A phenylalanine at the very end of the target chain marked the binding site on bacteriophage lambda head decoration protein D, from Sphingopyxis. The binder was a helical miniprotein of 82 residues. Every structure and effect below was computed from modelled complexes, not measured.

Target sequence: MAYNPNSVVNYTFSFEDFVFTYALAAGTTAADVGKAVELDTSAAGKVKLATDDAAVFGRLETFEDRGNGLLVGAVSRKFRTKLPVKDGLAGNEVPGLGDTVVGAGAGEVKALEDGTSKTPDQNVNTVIEVGTDFVIVEKF

Starting binder: SRMIRAFAEHMRSSFEIKARYIEMMGAPEEFRRRNRELLREAREFVEAGSEDEERLMDLARRVMAYHPELMAEVRRLRKAAQ

Folding the sequences together gives this model.
């Protein structure tokens, strides 16, 4: 597989420039670091692992259990974001270049199907690289 | 600031990547021309070390119009080749 480091070099954008701390929904664990999250509408400043068809808000970068039911984590909202793709997707859900991605459950992603209504947030997340079990998406 | 420079560098890098897709996929001349113009402007901004926020936001608005059009065309060309 030909790999062009320049096509993914923007991973090096500083985490402190695009990364903020969020409360995490119950059930989130350290094993979920690296997964896609969506906004949790139960509270401001809270996220949960992206559910099926959910708009992707960002990627979970850290996990901390502060005790007494308080879970927190850093969430990155970089211009380029590496996200895990759900295994076993139907052919029309397998992400390719130019697709928009959405949640596929448990913080993994899939391609948004043709003919599905898109929100502005979904229209800005565009696949610019397809890896083995991940995609790189870009937004403006 | 750091945010201005990071965003400008992101735009410059994005148009370099997009130039490769344009060439690989055989995208129409309109996309080639628009990409060259945006890449040139972003390079000049970065190389000058500019922190002119107003100019950066004007460039960003044009990018936000362009990006979805190009990526839709890349997607269309990908699917046509299947």
């Amino acid at each position: 597989m030909a790999y062009n480091p320049n096509s993914v070099v923007n991973y090096t954008f500083s985490f402190e420039d695009f990364v903020f701390t969020y409360a995490l929904a119950a059930g989130t664990t350290a094993a979920d670091v690296g997964k896609a999250v969506e906004l949790d509408t139960s509270a401001a400043g809270k996220v949960k692992l992206a559910t099926d068809d959910a708009a992707v808000f960002g990627r979970l970068e850290t996990f901390e259990d502060r005790g007494n039911g308080l879970l927190v984590g850093a969430v990155s909202r970089k211009f380029r974001t590496k996200l895990p793709v759900k295994d076993g997707l139907a052919g029309n859900e397998v992400p390719g270049l130019g697709d928009t991605v959405v949640g596929a459950g448990a913080g993994e992603v899939k391609a948004l199907e043709d003919g599905t209504s898109k929100t502005p947030d979904q229209n800005v997340n565009t696949v610019i690289e397809v890896g083995t079990d991940f995609v790189i998406v870009e937004k403006f | 600031s750091r945010m201005i420079r990071a965003f400008a560098e992101h735009m410059r890098s994005s148009f370099e990547i997009k130039a490769r897709y344009i060439e690989m996929m055989g995208a129409p001349e309109e996309f080639r021309r628009r990409n060259r113009e945006l890449l040139r402007e972003a390079r000049e901004f970065v190389e000058a070390g500019s922190e002119d926020e107003e100019r950066l936001m004007d460039l960003a608005r044009r990018v936000m119009a362009y990006h979805p059009e190009l990526m839709a065309e890349v997607r269309r060309l990908r699917k046509a080749a299947q």

That terminal residue, Phe140, shared the site with the target's nonpolar Phe79, Leu97 and Ile128 and charged Arg80, Asp99, Asp114 and Glu138. The binder met them with its first and third helices. Each mutant carried substitutions in the binder and was compared with the incumbent, the best design up to that point.

## Positions 9 and 18

In our computational screen, Glu9Gln + Lys18Pro was predicted to weaken binding greatly. Both positions lay in the first helix, where Glu9 had grazed the target's Phe13 and Lys18 had formed a salt bridge with its Glu138. The mutant could not be placed reliably. Proline removes the charge and tends to break helices, making it the likelier cause, but neither substitution was tested alone.

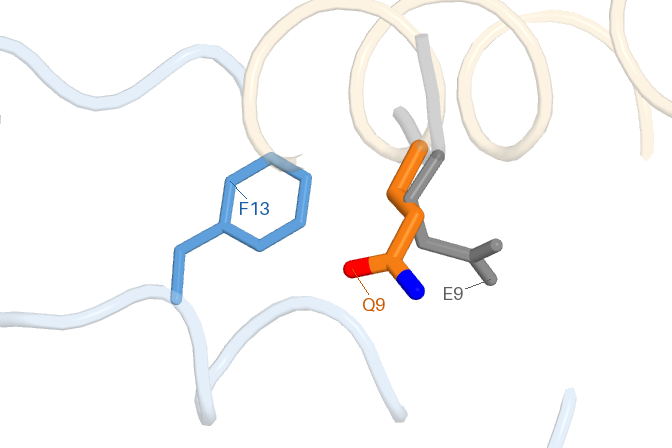
Glu9Gln overlaid on the earlier pose near target Phe13, with the old side chain gray, the new one orange and the target's residues blue. Throughout, dashed lines are the polar contacts of just the one model drawn; the description keeps to bonds found in a majority of the models.

## Position 78

Here Arg78Leu sharply lowered predicted binding. From the third helix, arginine had rested on the target's Gly96, hydrogen-bonded to its Leu97 backbone and paired with its Asp99. Leucine can make neither polar interaction, which may explain why no dependable pose emerged.

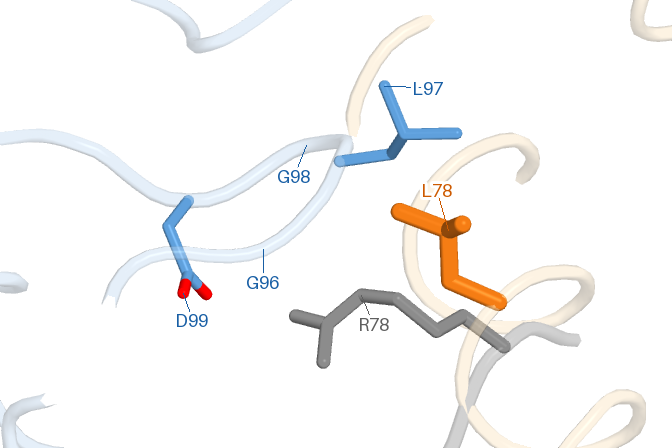
Arg78Leu overlaid on the earlier pose beside target Gly96, Leu97, Gly98 and Asp99.

## Position 7

The Phe7Tyr mutant was predicted to associate far less readily than the incumbent. Phe7, in the first helix, had lain against the target's Phe79, and with tyrosine the binder's placement became uncertain. The added hydroxyl may fit poorly in this nonpolar contact.

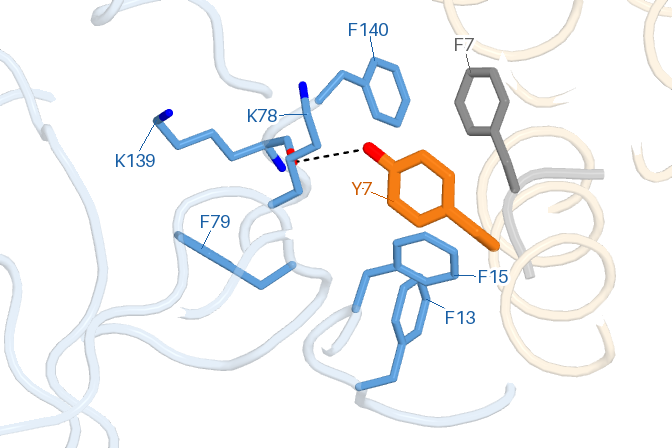
Phe7Tyr with target residues including Lys78, Phe79 and Phe140.

## Position 10

The screen predicted much weaker binding for His10Arg. This first-helix histidine had nestled among the target's Phe79, Arg80, Glu138 and Phe140. The mutant gave no trustworthy pose, perhaps because a long, positive side chain was ill suited to a spot between aromatic rings and beside another arginine.

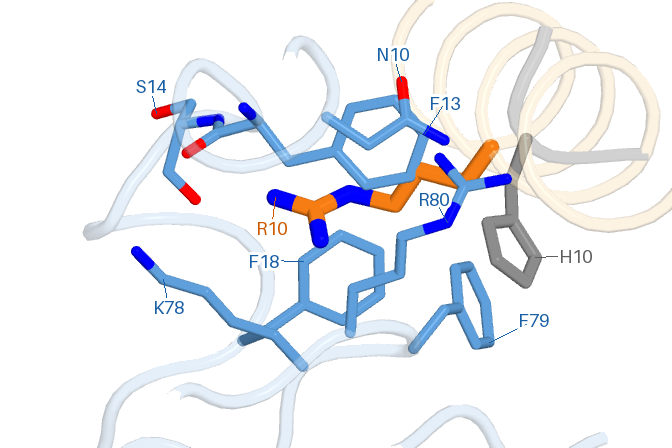
His10Arg overlaid on the earlier pose near target Phe13, Phe79 and Arg80.

## Position 2

Arg2Leu lowered predicted binding steeply. Arg2, at the start of the first helix, had made no lasting contact with the target, yet the mutant had no reliable pose. The contacts did not explain the loss.

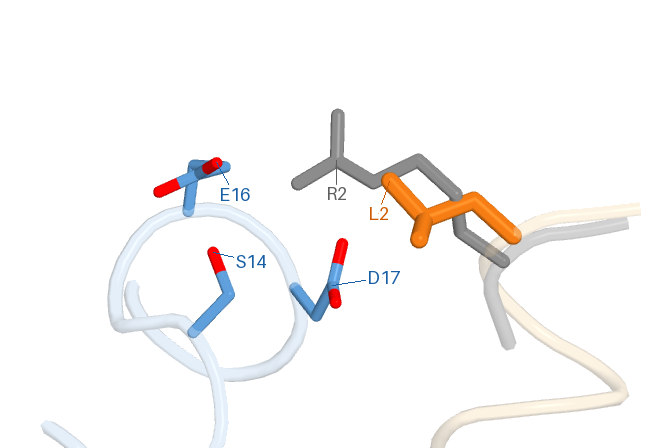
Arg2Leu overlaid on the earlier pose near target Ser14, Glu16 and Asp17.

## Positions 10 and 64

The His10Phe + Met64Lys mutant was expected to associate more readily than the incumbent, and replaced it. Phe10 kept histidine's neighbours on the target: Phe79, Arg80, Glu138 and Phe140. In the third helix, Lys64 only brushed the target's Phe140, where methionine had packed, and the binder's His67 lost contact with target Glu138.

A nonpolar ring plausibly suited the aromatic surroundings of position 10 better than histidine or arginine did. However, the substitutions arrived together, so neither could take the credit alone.

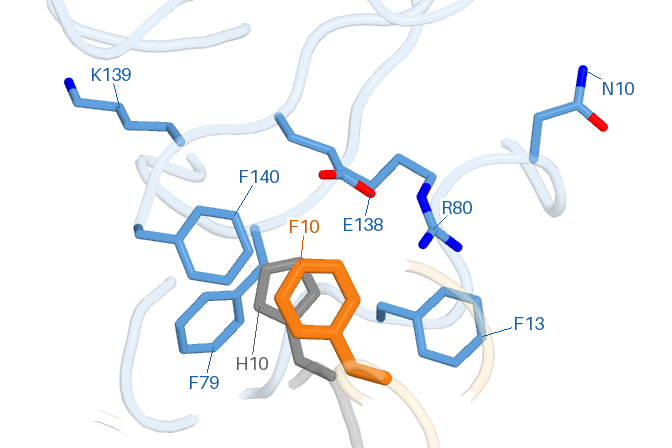
His10Phe among target Phe79, Arg80, Glu138 and Phe140.

## Position 27

In our screen, Ala27Val was predicted to strengthen binding, and it joined His10Phe + Met64Lys in the incumbent. Neither alanine nor valine at this loop position made steady contact with the target. Elsewhere, the binder's Phe10 gained a backbone hydrogen bond to target Arg80. The branched side chain may have adjusted how the helices sat, though that is only an inference.

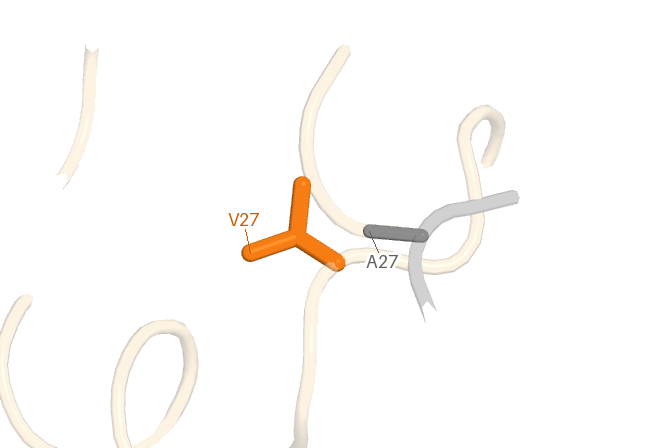
Ala27Val, with no target residue close enough to be drawn.

## Position 25

Here Met25Leu lowered predicted binding. Methionine, late in the first helix, had just reached the target's Leu97, whereas the shorter leucine made no steady contact. The binder's Met3 also came away from target Asp17. Reach may have mattered, although the original contact was faint.

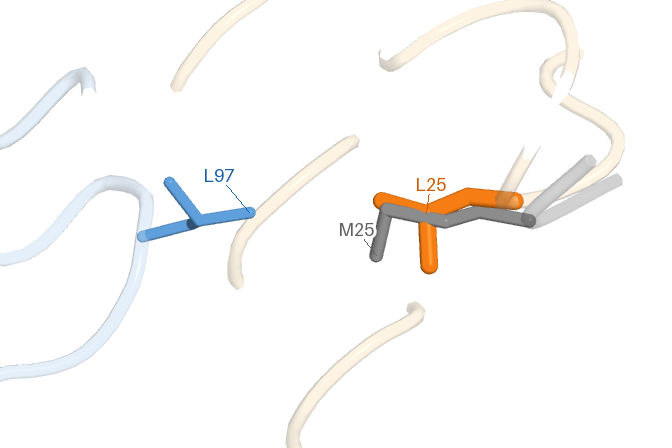
Met25Leu beside target Leu97.

## Position 57

The Met57Arg mutant was predicted to associate about as readily as the incumbent, which stayed in place. Neither side chain at this third-helix position engaged the target consistently, which probably left room for a charge.

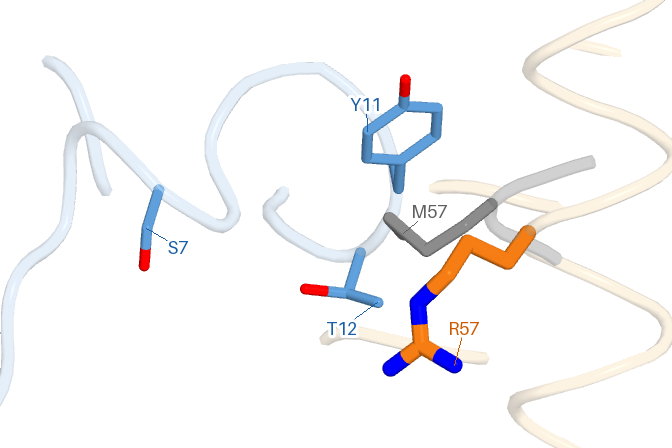
Met57Arg near target Ser7, Tyr11 and Thr12.

## Position 21

The screen predicted a large loss of binding for Tyr21Gln. From the first helix, tyrosine had packed on the target's Leu97 and hydrogen-bonded to its Ile128 backbone. Glutamine kept the hydrogen bond but lost the packing, suggesting that the ring mattered as well as the polar tip. The binder's Met3 also left target Asp17, and salt bridges from its Arg20 and Lys79 to target Glu129 and Asp114, respectively, disappeared.

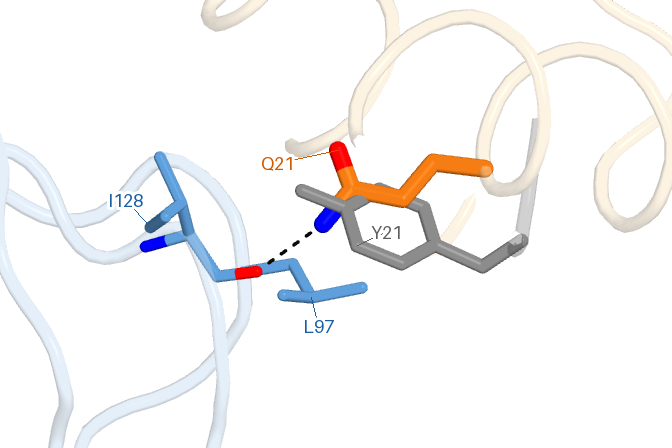
Tyr21Gln beside target Leu97 and Ile128.

## Positions 7 and 25

Here Phe7Tyr + Met25Phe reduced predicted binding. The pose shifted, and Tyr7 lay against the target's Phe18 and Lys78 instead of its Phe79. Phe25 packed on target Leu97, which methionine had only skimmed, while the binder's Arg20 lost its salt bridge to target Glu129. Tyrosine again seemed a poor partner for Phe79, but the effect of Phe25 could not be separated.

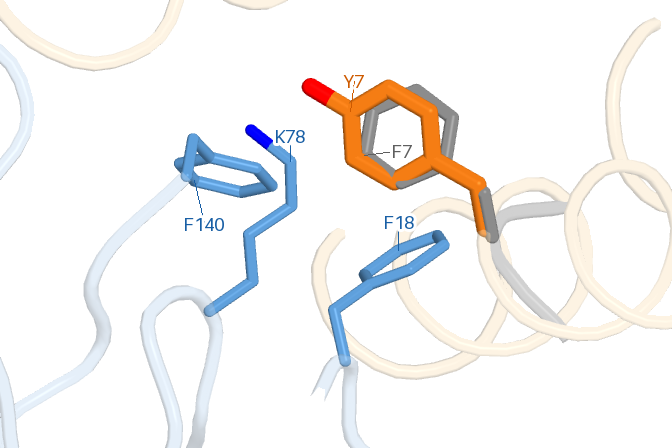
Phe7Tyr near target Phe18, Lys78 and Phe140, with the old binder overlaid on the new pose.

## Positions 2 and 13

The Arg2Lys + Ser13Asn mutant was expected to associate less readily than the incumbent. Lysine, like arginine, made no lasting target contact. Further along the first helix, Ser13 had hydrogen-bonded to the target's Arg80, which asparagine scarcely touched. The bridge from binder Arg20 to target Glu129 was lost too. Serine's small hydroxyl may have fitted better, although Arg2Leu had already cautioned against dismissing position 2.

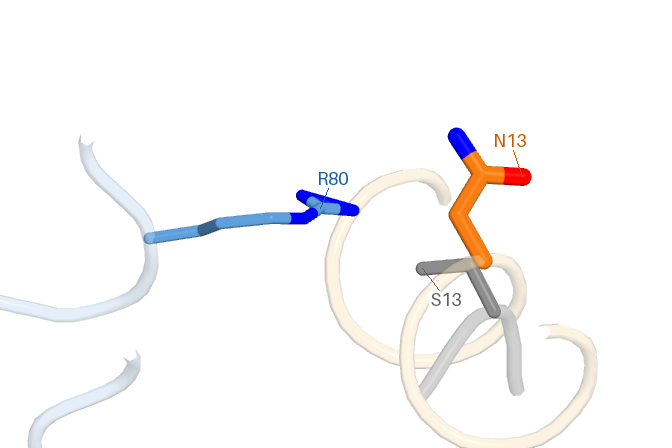
Ser13Asn beside target Arg80.

## Position 71

In our screen, Met71Phe was predicted to weaken binding. This third-helix methionine had lain across the target's Gly98, Thr126 and Ile128. Phenylalanine kept Gly98 and Thr126 but lost Ile128, and the pose moved.

The binder's Met11 gained contact with target Phe140, and its Arg75 traded a salt bridge with target Asp99 for a hydrogen bond to the nearby Gly98 backbone. Binder Tyr21 lost its hydrogen bond to target Ile128, and Arg20 its bridge to target Glu129. The rigid ring probably could not follow this surface as flexible methionine had.

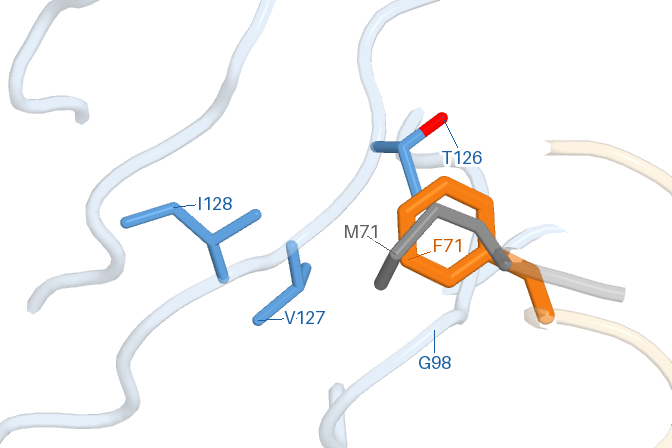
Met71Phe near target Gly98, Thr126, Val127 and Ile128.

## Positions 7 and 56

Here Phe7Tyr + Leu56Phe cut predicted binding severely. Phe7 had packed on the target's Phe79, while Leu56, in the third helix, had no steady target contact. No credible pose was found. This agreed with the earlier Tyr7 mutants, though Phe56 may also have contributed.

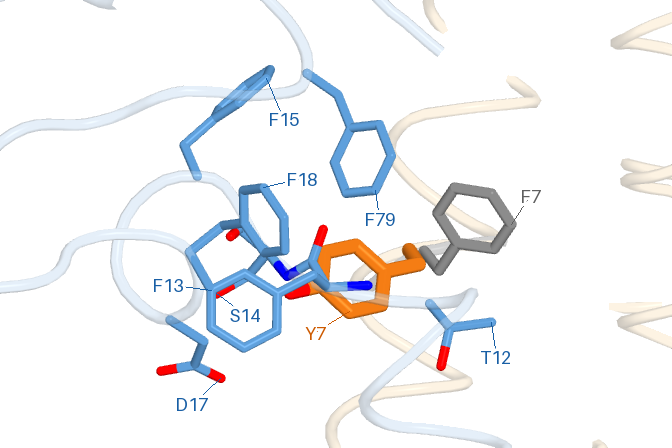
Phe7Tyr overlaid on the earlier pose near target Phe13, Phe18 and Phe79.

## Position 63

The Val63Pro mutant was predicted to associate far less readily than the incumbent. Valine had packed on the target's Phe140, and the mutant's placement was unresolved. Proline lacks the backbone amide hydrogen that a helix needs, so it probably distorted the third helix where it met that ring.

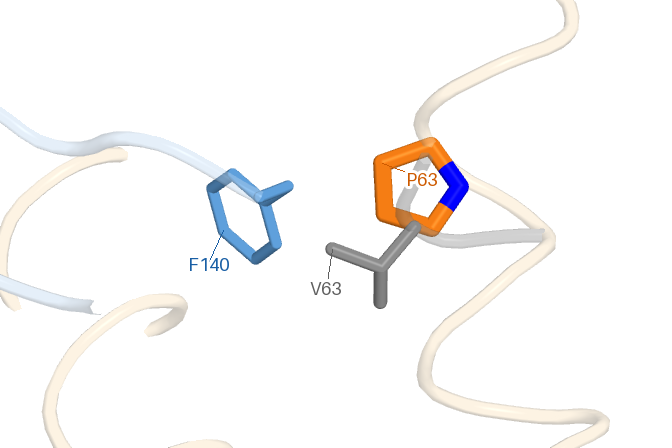
Val63Pro overlaid on the earlier pose beside target Phe140.

## Position 17

The screen predicted weaker binding for Ile17Leu. Both isomers packed on the target's Ile128 from the first helix, but the binder's Phe10 lost its backbone hydrogen bond to target Arg80. Moving the side-chain branch may have nudged the helix, so keeping a contact need not mean keeping the fit.

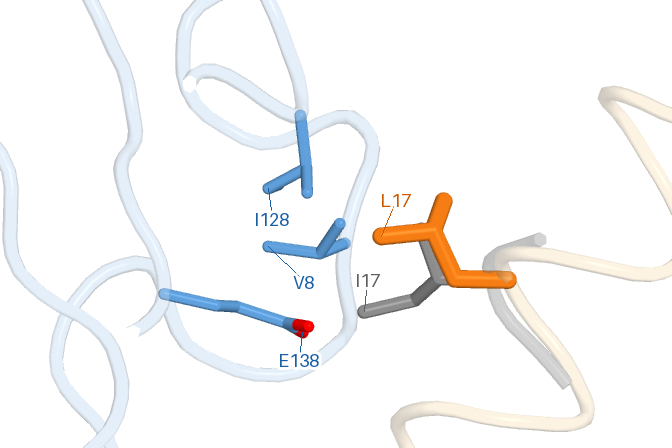
Ile17Leu near target Val8, Ile128 and Glu138, with the old binder overlaid on the new pose.

## What the target wanted

The best design carried His10Phe + Ala27Val + Met64Lys. It had a confidently modelled interface and was predicted to bind far better than the starting binder.

Final binder: SRMIRAFAEFMRSSFEIKARYIEMMGVPEEFRRRNRELLREAREFVEAGSEDEERLMDLARRVKAYHPELMAEVRRLRKAAQ

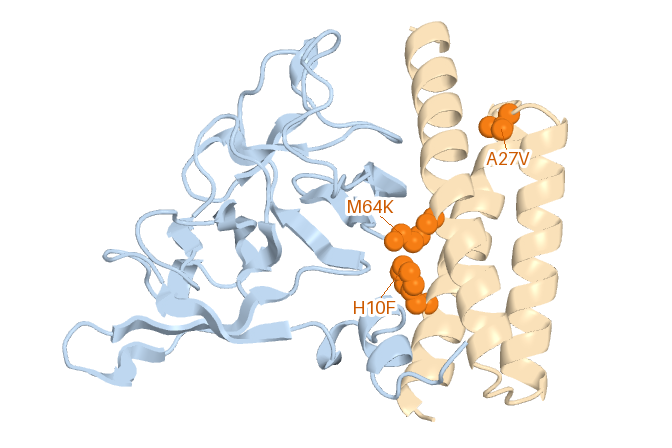
The whole final complex, with the target pale blue, the binder pale orange and the side chains that differ from the start as orange spheres.

The predictions favored nonpolar packing around the target's Phe79 and Phe140, supplied by binder Phe7, Phe10 and Val63. The gain with Phe10 came together with Lys64, which also lay against Phe140 in the final model. Around the target's Leu97 and Ile128, shape appeared to matter: the binder did best with branched Ile17, aromatic Tyr21 and flexible Met71.

The favored design also matched the site's polar groups. Binder Ser13 hydrogen-bonded to target Arg80, Ser14 and Lys18 met target Glu138, and Arg20 paired with target Glu129. Binder Arg75, Arg78 and Lys79 offered positive charge to the target's Asp99 and Asp114, although only Arg78 was tested among them.

The predictions argued against proline within the contacting helices, tyrosine at binder position 7, arginine at 10, a rigid ring at 71, and giving up the ring at 21 or the arginine at 78. Even without steady target contact, they favored keeping Arg2 and Val27.